The target was a DUF4259 domain-containing protein from Micrococcaceae.

Target sequence: MSTLSEFFIADHRSAVAHAKALDARTAPPAQLPRLEVPDLTDLDVEILAELAAKTVHATGTECELGLVDIELDTLFVVPEAVSAVFAELKDLEDQEEVAVLAADWARTEEMATTAEVTEPLVRALSELASGADEDAMINLYFWAE

Starting binder sequence: SYSDDGYTVFVDVYADKQGDVLAWGQVYKNDGSNTAAVRARKRELFKKYARKEVDELRALLAQ

A model of the two together, with the target as the first chain:
Amino acid sequence: MSTLSEFFIADHRSAVAHAKALDARTAPPAQLPRLEVPDLTDLDVEILAELAAKTVHATGTECELGLVDIELDTLFVVPEAVSAVFAELKDLEDQEEVAVLAADWARTEEMATTAEVTEPLVRALSELASGADEDAMINLYFWAE
Amino acid sequence: SYSDDGYTVFVDVYADKQGDVLAWGQVYKNDGSNTAAVRARKRELFKKYARKEVDELRALLAQ
Repeated sequence: MSTLSEFFIADHRSAVAHAKALDARTAPPAQLPRLEVPDLTDLDVEILAELAAKTVHATGTECELGLVDIELDTLFVVPEAVSAVFAELKDLEDQEEVAVLAADWARTEEMATTAEVTEPLVRALSELASGADEDAMINLYFWAE
Repeated sequence: SYSDDGYTVFVDVYADKQGDVLAWGQVYKNDGSNTAAVRARKRELFKKYARKEVDELRALLAQ
């Protein structure tokens, strides 16, 4: 049995509206750049963030997801430093490092899956995360039922 | 920031151009632990202090 989860790019107001629509199973008010990734939790994403930070040599990055809204339990914001780490993965000179990262994430007890599942997800997340823009107050968000 | 029973709570609130008050934040347990129980408590503490700050800013804007 799978649960719904996704990443998306938005400003703060749009992110809250999007998450409320997802919670209610209604049509979102706007079409946002997004990546549907079933069966993820906030902990899974934080573990990926730690592994990715290590991969890009940014150990010490604060990888814990932020809290966004007082009425929602399902919405998280990815800190700018973490979204920048994710965005950097597609630009690494040695792309085998991304494959290794995805395999390491797949083998964690929390994920318990295969690199065939995680590698395309990590690559898609890297592309999506490139849409974040701190100066425009556009962030990467994570929603999970 | 707030200190509450071994946690540190950061809340940021602001009004958008439509006048809605929005909040976000981070909560850390000071000993660094992050178990499931700790994560649940972090959400509770965020809601507590974010509600307080949201209400205060709304009251200020209504003057």

Every structure described here, and every gain, loss or tie in binding, was computed rather than measured.

## Candidate 1: T35S

Given T35S, the binder was expected to bind about as well as the starting design. Neither threonine nor the smaller serine made steady contact with the target from this loop position. The mutation was not kept.

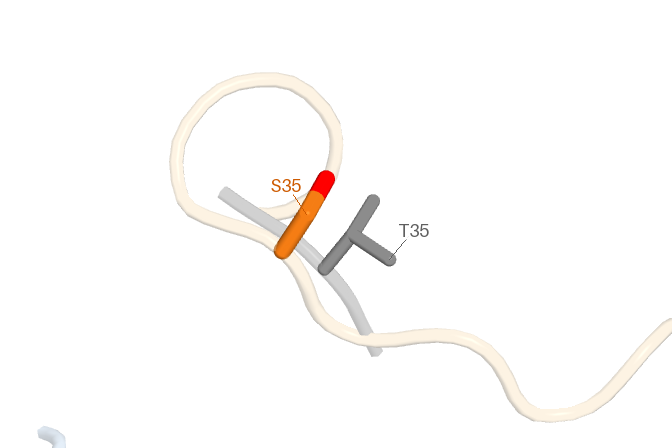
Binder mutation T35S, with no target residue near enough to draw; close-ups show old side chains in gray, new ones in orange and target residues in blue. These views use one predicted model apiece and draw its polar contacts as dashes; the discussion ignores those that don't recur across predictions.

## Candidate 2: D16K and D20Q

Together, D16K and D20Q were predicted to be very detrimental to binding, and both were dropped. These aspartates, on the binder's second and third strands, had each formed a salt bridge with target R13. The variant could not be placed reliably, but putting a positive and a neutral side chain beside an arginine plausibly removed an important attraction.

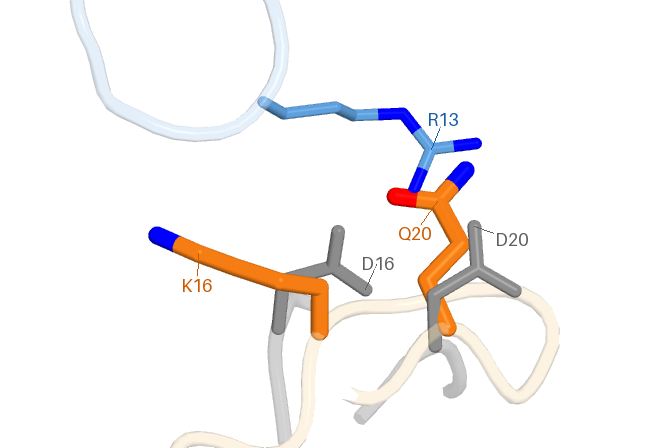
D16K and D20Q with target R13, the variant laid onto the earlier design's pose.

## Candidate 3: W24T

The W24T variant was predicted to engage the target far more strongly than the starting design. On the third strand, tryptophan had rested against target H12, whereas threonine hydrogen-bonded to the backbone of target L67. Binder R39 also gained a salt bridge with target E46, although binder R43 lost its packing against L67. A small polar side chain probably suited this spot beside the target's strand. This became the best design so far.

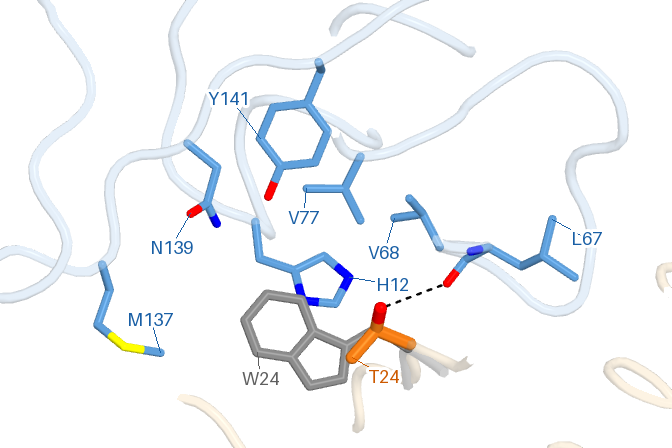
W24T with target residues including H12, L67, V68 and V77.

## Candidate 4: D16E and R51V

D16E with R51V appeared very detrimental to predicted binding, and neither was kept. Binder D16 had paired with target R13, and R51, on the helix, had leaned against target I70. Glutamate kept the charge but lengthened the side chain, while valine shortened the reach toward I70. No reliable pose emerged, and either mutation could have been responsible.

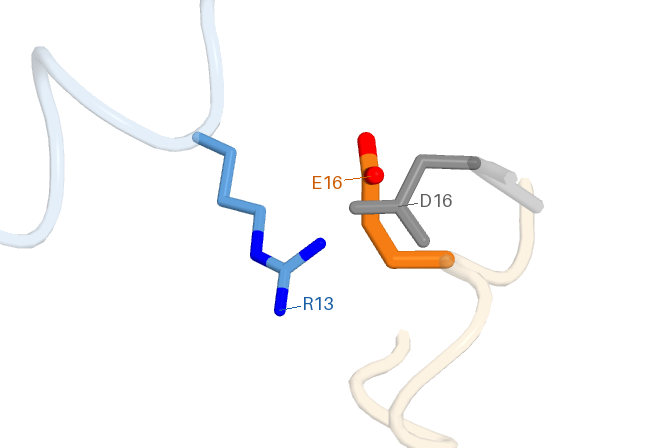
D16E with target R13.

## Candidate 5: V54F

Given V54F, the binder was expected to fall far short of the best design so far. Both side chains touched target I70 from the helix, but binder R39 lost its salt bridge with target E46, and binder R43 lost its contacts with target D73. The larger ring may have shifted the helix, so valine stayed.

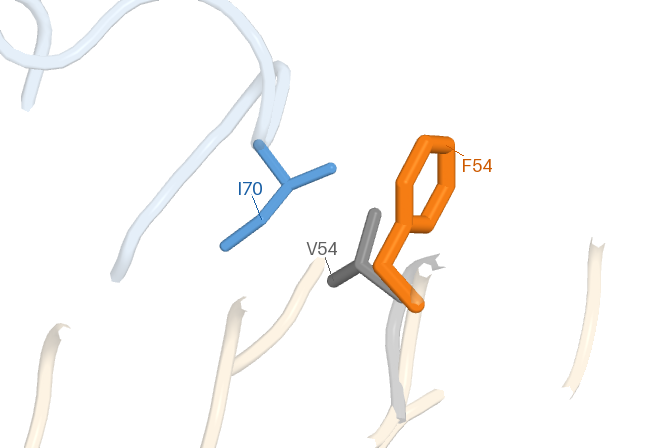
V54F with target I70, the old binder laid onto the new pose.

## Candidate 6: L22Y and Q26G

Applied to the third strand, L22Y and Q26G were predicted to harm binding greatly. Tyrosine kept leucine's contacts with target H12 and R13 and added V16, but glycine gave up glutamine's hydrogen bond to the backbone of target E64. Binder R39, F46 and V54 also lost contacts. Glycine may have loosened the strand, though tyrosine's bulk could also have mattered. Both were discarded.

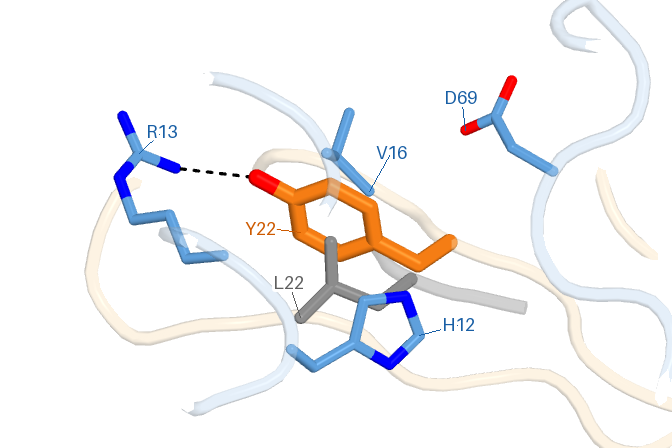
L22Y with target H12, R13, V16 and D69.

## Candidate 7: V27Y

The V27Y variant was predicted to engage the target far less strongly than the best design so far and was set aside. Valine, on the third strand, had only grazed target E64 and L67. The variant had no dependable pose, so contacts could not explain the loss, but there may have been no room for a ring.

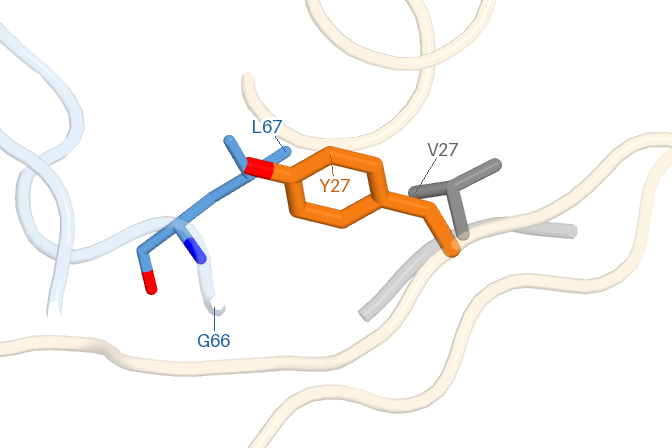
V27Y with target G66 and L67, the variant laid onto the earlier design's pose.

## Candidate 8: F46W

F46W appeared inconsequential for predicted binding. From the helix, phenylalanine had covered target L67, V68 and D69, while tryptophan covered L67, D69 and I70. This largely hydrophobic patch seemed to accept either aromatic ring, and phenylalanine was retained.

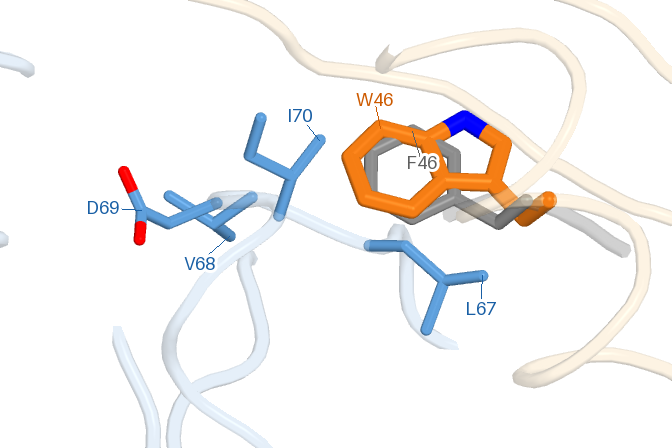
F46W with target L67, V68, D69 and I70.

## Candidate 9: D16N

Given D16N, the binder was expected to fall well below the best design so far. Asparagine is nearly the size of aspartate but uncharged, and the salt bridge with target R13 dwindled to a glancing contact. This single mutation suggested that the negative charge itself mattered, and D16 stayed.

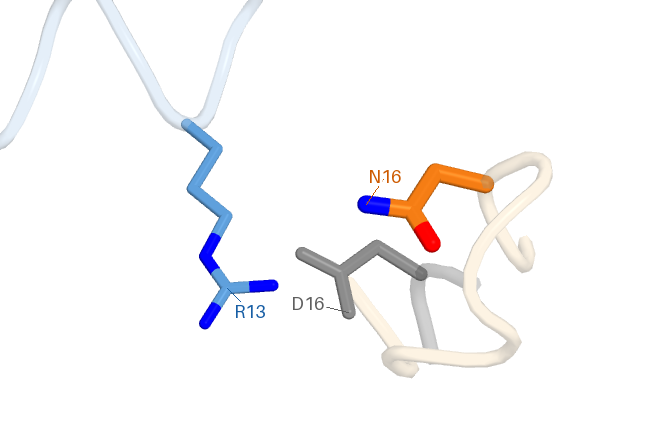
D16N with target R13.

## Candidate 10: A23Q and F46L

In combination, A23Q and F46L were predicted to be highly detrimental and were not kept. Alanine, on the third strand, had lightly touched target H12 and L67 through I70, beside the patch covered by binder F46. Glutamine may have crowded that space, or leucine may have covered the patch poorly. With no trustworthy pose, the cause remained open.

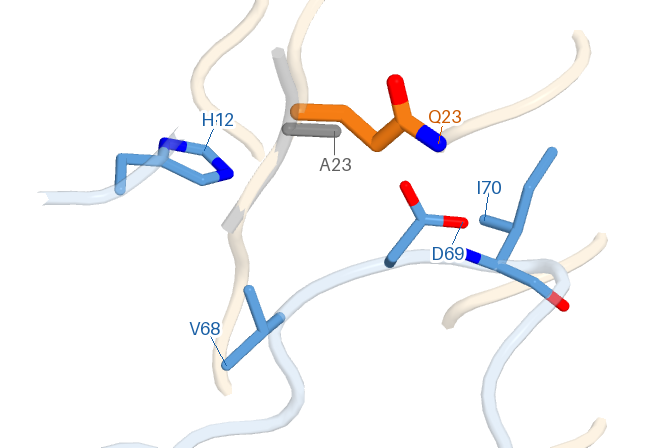
A23Q with target H12, V68, D69 and I70.

## Candidate 11: Y14L and A23Y

The variant with Y14L and A23Y was predicted to bind far less strongly than the best design so far. On the second strand, leucine lost tyrosine's hydrogen bond to target H12 and merely brushed target M137. The new Y23 pressed against target D69 and I70, and binder T24, Y28 and N34 gained contacts, while binder V54 lost I70. The additions evidently did not offset the losses, and both mutations were dropped.

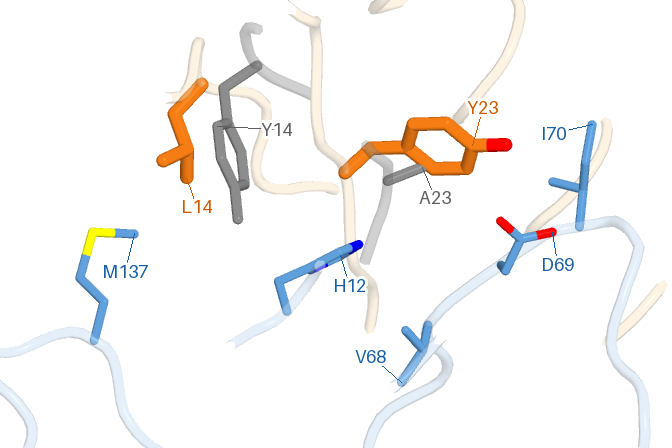
Y14L and A23Y with target H12, V68, D69, I70 and M137.

## Candidate 12: T24Y and R43K

T24Y with R43K appeared detrimental to predicted binding. Tyrosine traded threonine's hydrogen bond to target L67 for contact with target G66 and V77. On the helix, arginine had hydrogen-bonded to the backbone of target L72, D73 and L75. Lysine, lacking arginine's branched set of donors, held only the D73 bond and lay against target F76. Neither mutation was carried forward.

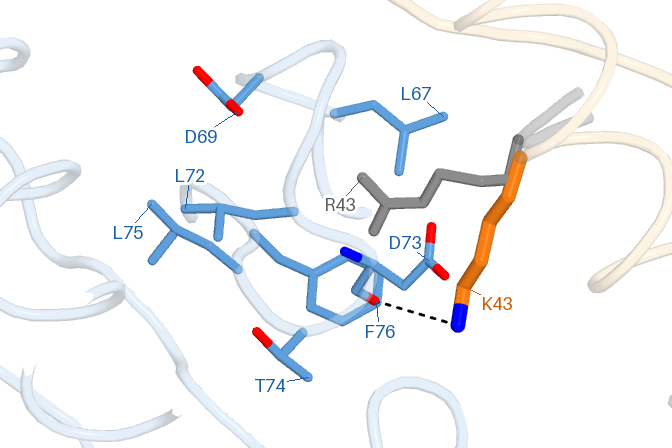
R43K with target residues including L72, D73, L75 and F76.

## Candidate 13: T24Y

Given T24Y alone, the binder was again expected to fall short of the best design so far. Tyrosine lay against target V68 and V77 without threonine's bond to L67, and binder R43 lost its bonds to the backbone of target L72 and D73. T24Y was thus enough to cause a predicted loss, leaving the cost of R43K uncertain. Threonine stayed.

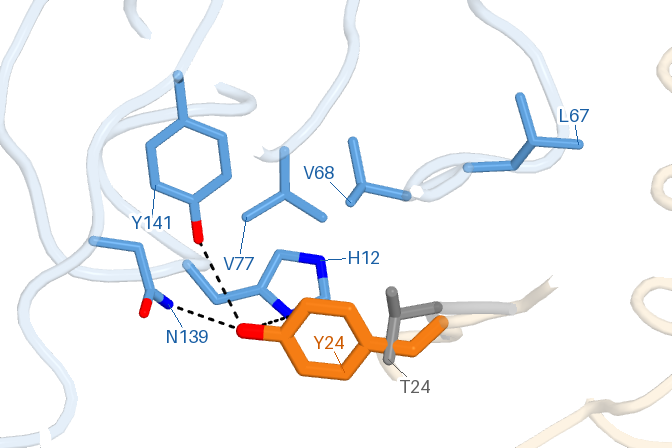
T24Y with target residues including H12, L67, V68 and V77.

## Candidate 14: K47N and R51S

Applied to the helix, K47N and R51S were predicted to weaken binding. Asparagine still touched target I70 but lost lysine's salt bridge with target D73, and serine hardly reached I70. Binder V54 also lost I70, although binder Q18 gained a hydrogen bond to target R13. Long, positive side chains probably suited this acidic loop better, and the pair was discarded.

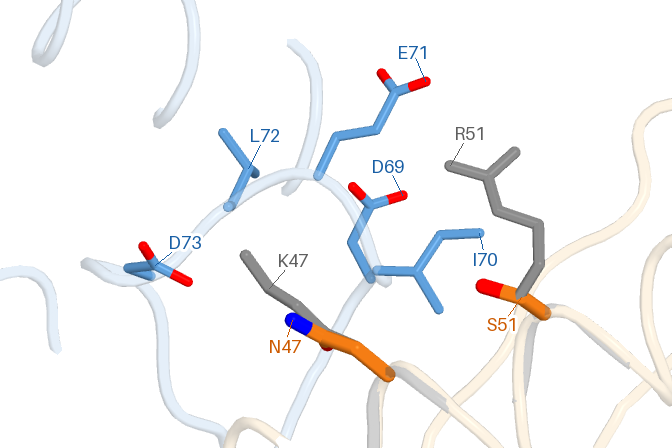
K47N and R51S with target residues D69 through D73.

## Candidate 15: G25P and F46I

The variant with G25P and F46I was predicted to engage the target far less strongly than the best design so far, and it had no credible pose. Binder G25 had paired backbone to backbone with target L67. Proline lacks an amide hydrogen and tends to disrupt strands, but isoleucine also removed the ring covering target L67 through D69, so neither could be singled out. Both were dropped.

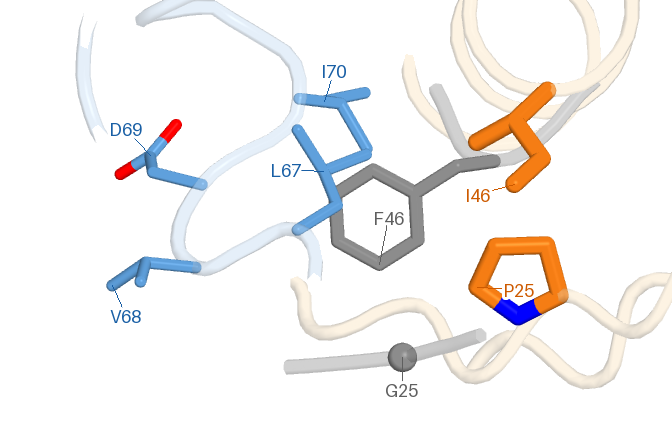
G25P and F46I with target L67, V68, D69 and I70.

## Candidate 16: T35S

T35S, now alongside W24T, appeared beneficial to predicted binding. Once again, neither loop side chain steadily touched the target. However, binder A23 gained a backbone-to-backbone hydrogen bond with target D69, and binder K47 bonded to the backbone of target E71. Any effect was presumably indirect, and the contacts did not explain why the same mutation had been neutral earlier. This became the best design so far.

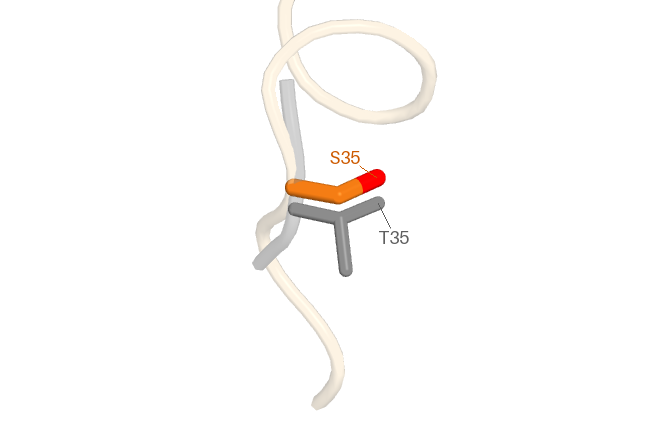
T35S, with no target residue near enough to draw.

## Candidate 17: Q26M and K52L

Given Q26M and K52L, the binder was expected to surpass the best design so far. Methionine exchanged glutamine's hydrogen bond to the backbone of target E64 for packing against E64 and L65, which may have suited its flexible, nonpolar side chain. Helix position 52 had no steady target contact before or after, although leucine could have acted through the binder's fold. Neither could be credited alone, and both were carried forward.

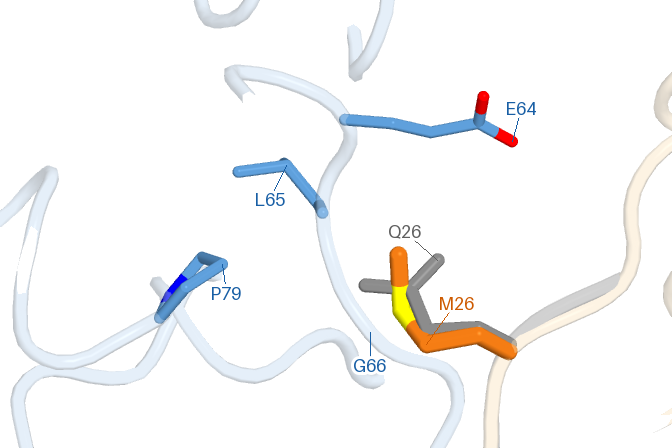
Q26M with target E64, L65, G66 and P79.

## Candidate 18: T24Y

Applied to this updated binder, T24Y was predicted to be very detrimental and was not kept. Tyrosine met target G66 and V77 in place of threonine's bond to L67. Binder R43 lost contacts with target L67 and V68, and binder K47 lost its bond to target E71. A bulky ring here probably disturbed how the helix settled.

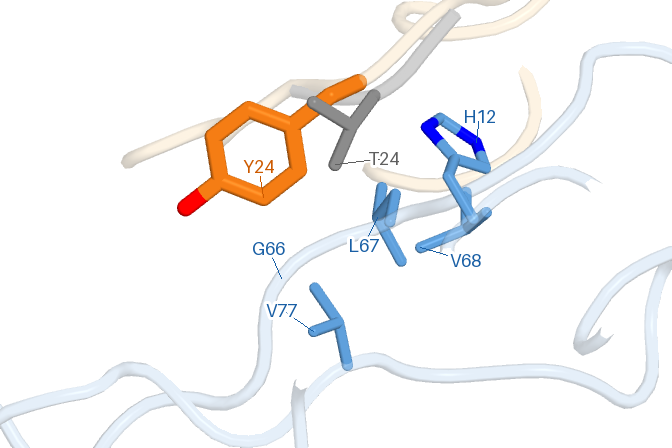
T24Y with target H12, G66, L67, V68 and V77.

## What the predictions favored

The best design overall was candidate 17, which carried W24T, Q26M, T35S and K52L. It had a confidently modelled interface and was predicted to bind far better than the starting design.

Final binder sequence: SYSDDGYTVFVDVYADKQGDVLATGMVYKNDGSNSAAVRARKRELFKKYARLEVDELRALLAQ

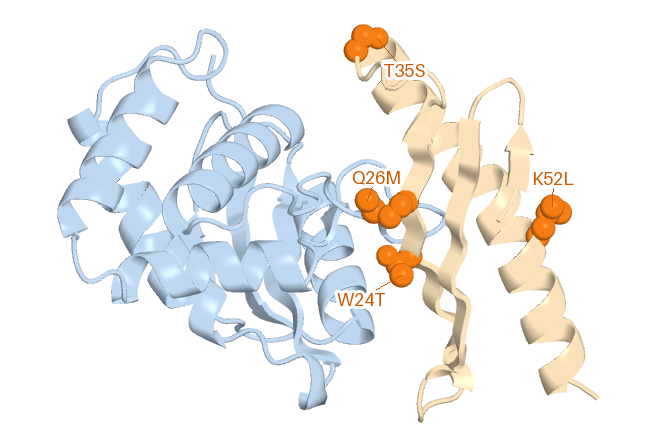
The final complex, with the target in pale blue, the binder in pale orange and side chains that differ from the start as orange spheres.

The predictions favored a binder strand paired closely with target L67 through D69, with small residues at binder positions 23 to 25. Threonine at 24 gave the largest gain, and methionine at 26 belonged to a beneficial pair. Target R13 called for negative charge, supplied by binder D16 and D20, while binder Y14 hydrogen-bonded to target H12.

On the binder's helix, the favored arrangement had an aromatic ring at 46 over target L67 through D69 and a compact valine at 54 against target I70. Positive side chains served the target's acidic residues: binder R39 met D42, K42 met E64 and K47 met D73, while R43 bonded to the backbone in and around the target's loop.

The clearest things to avoid, according to the predictions, were a neutralized D16 and bulky rings at binder positions 24, 27 and 54. Larger residues at 23, proline at 25, glycine at 26 and shorter side chains at 47 and 51 were also suspect, although each was tested only alongside another mutation.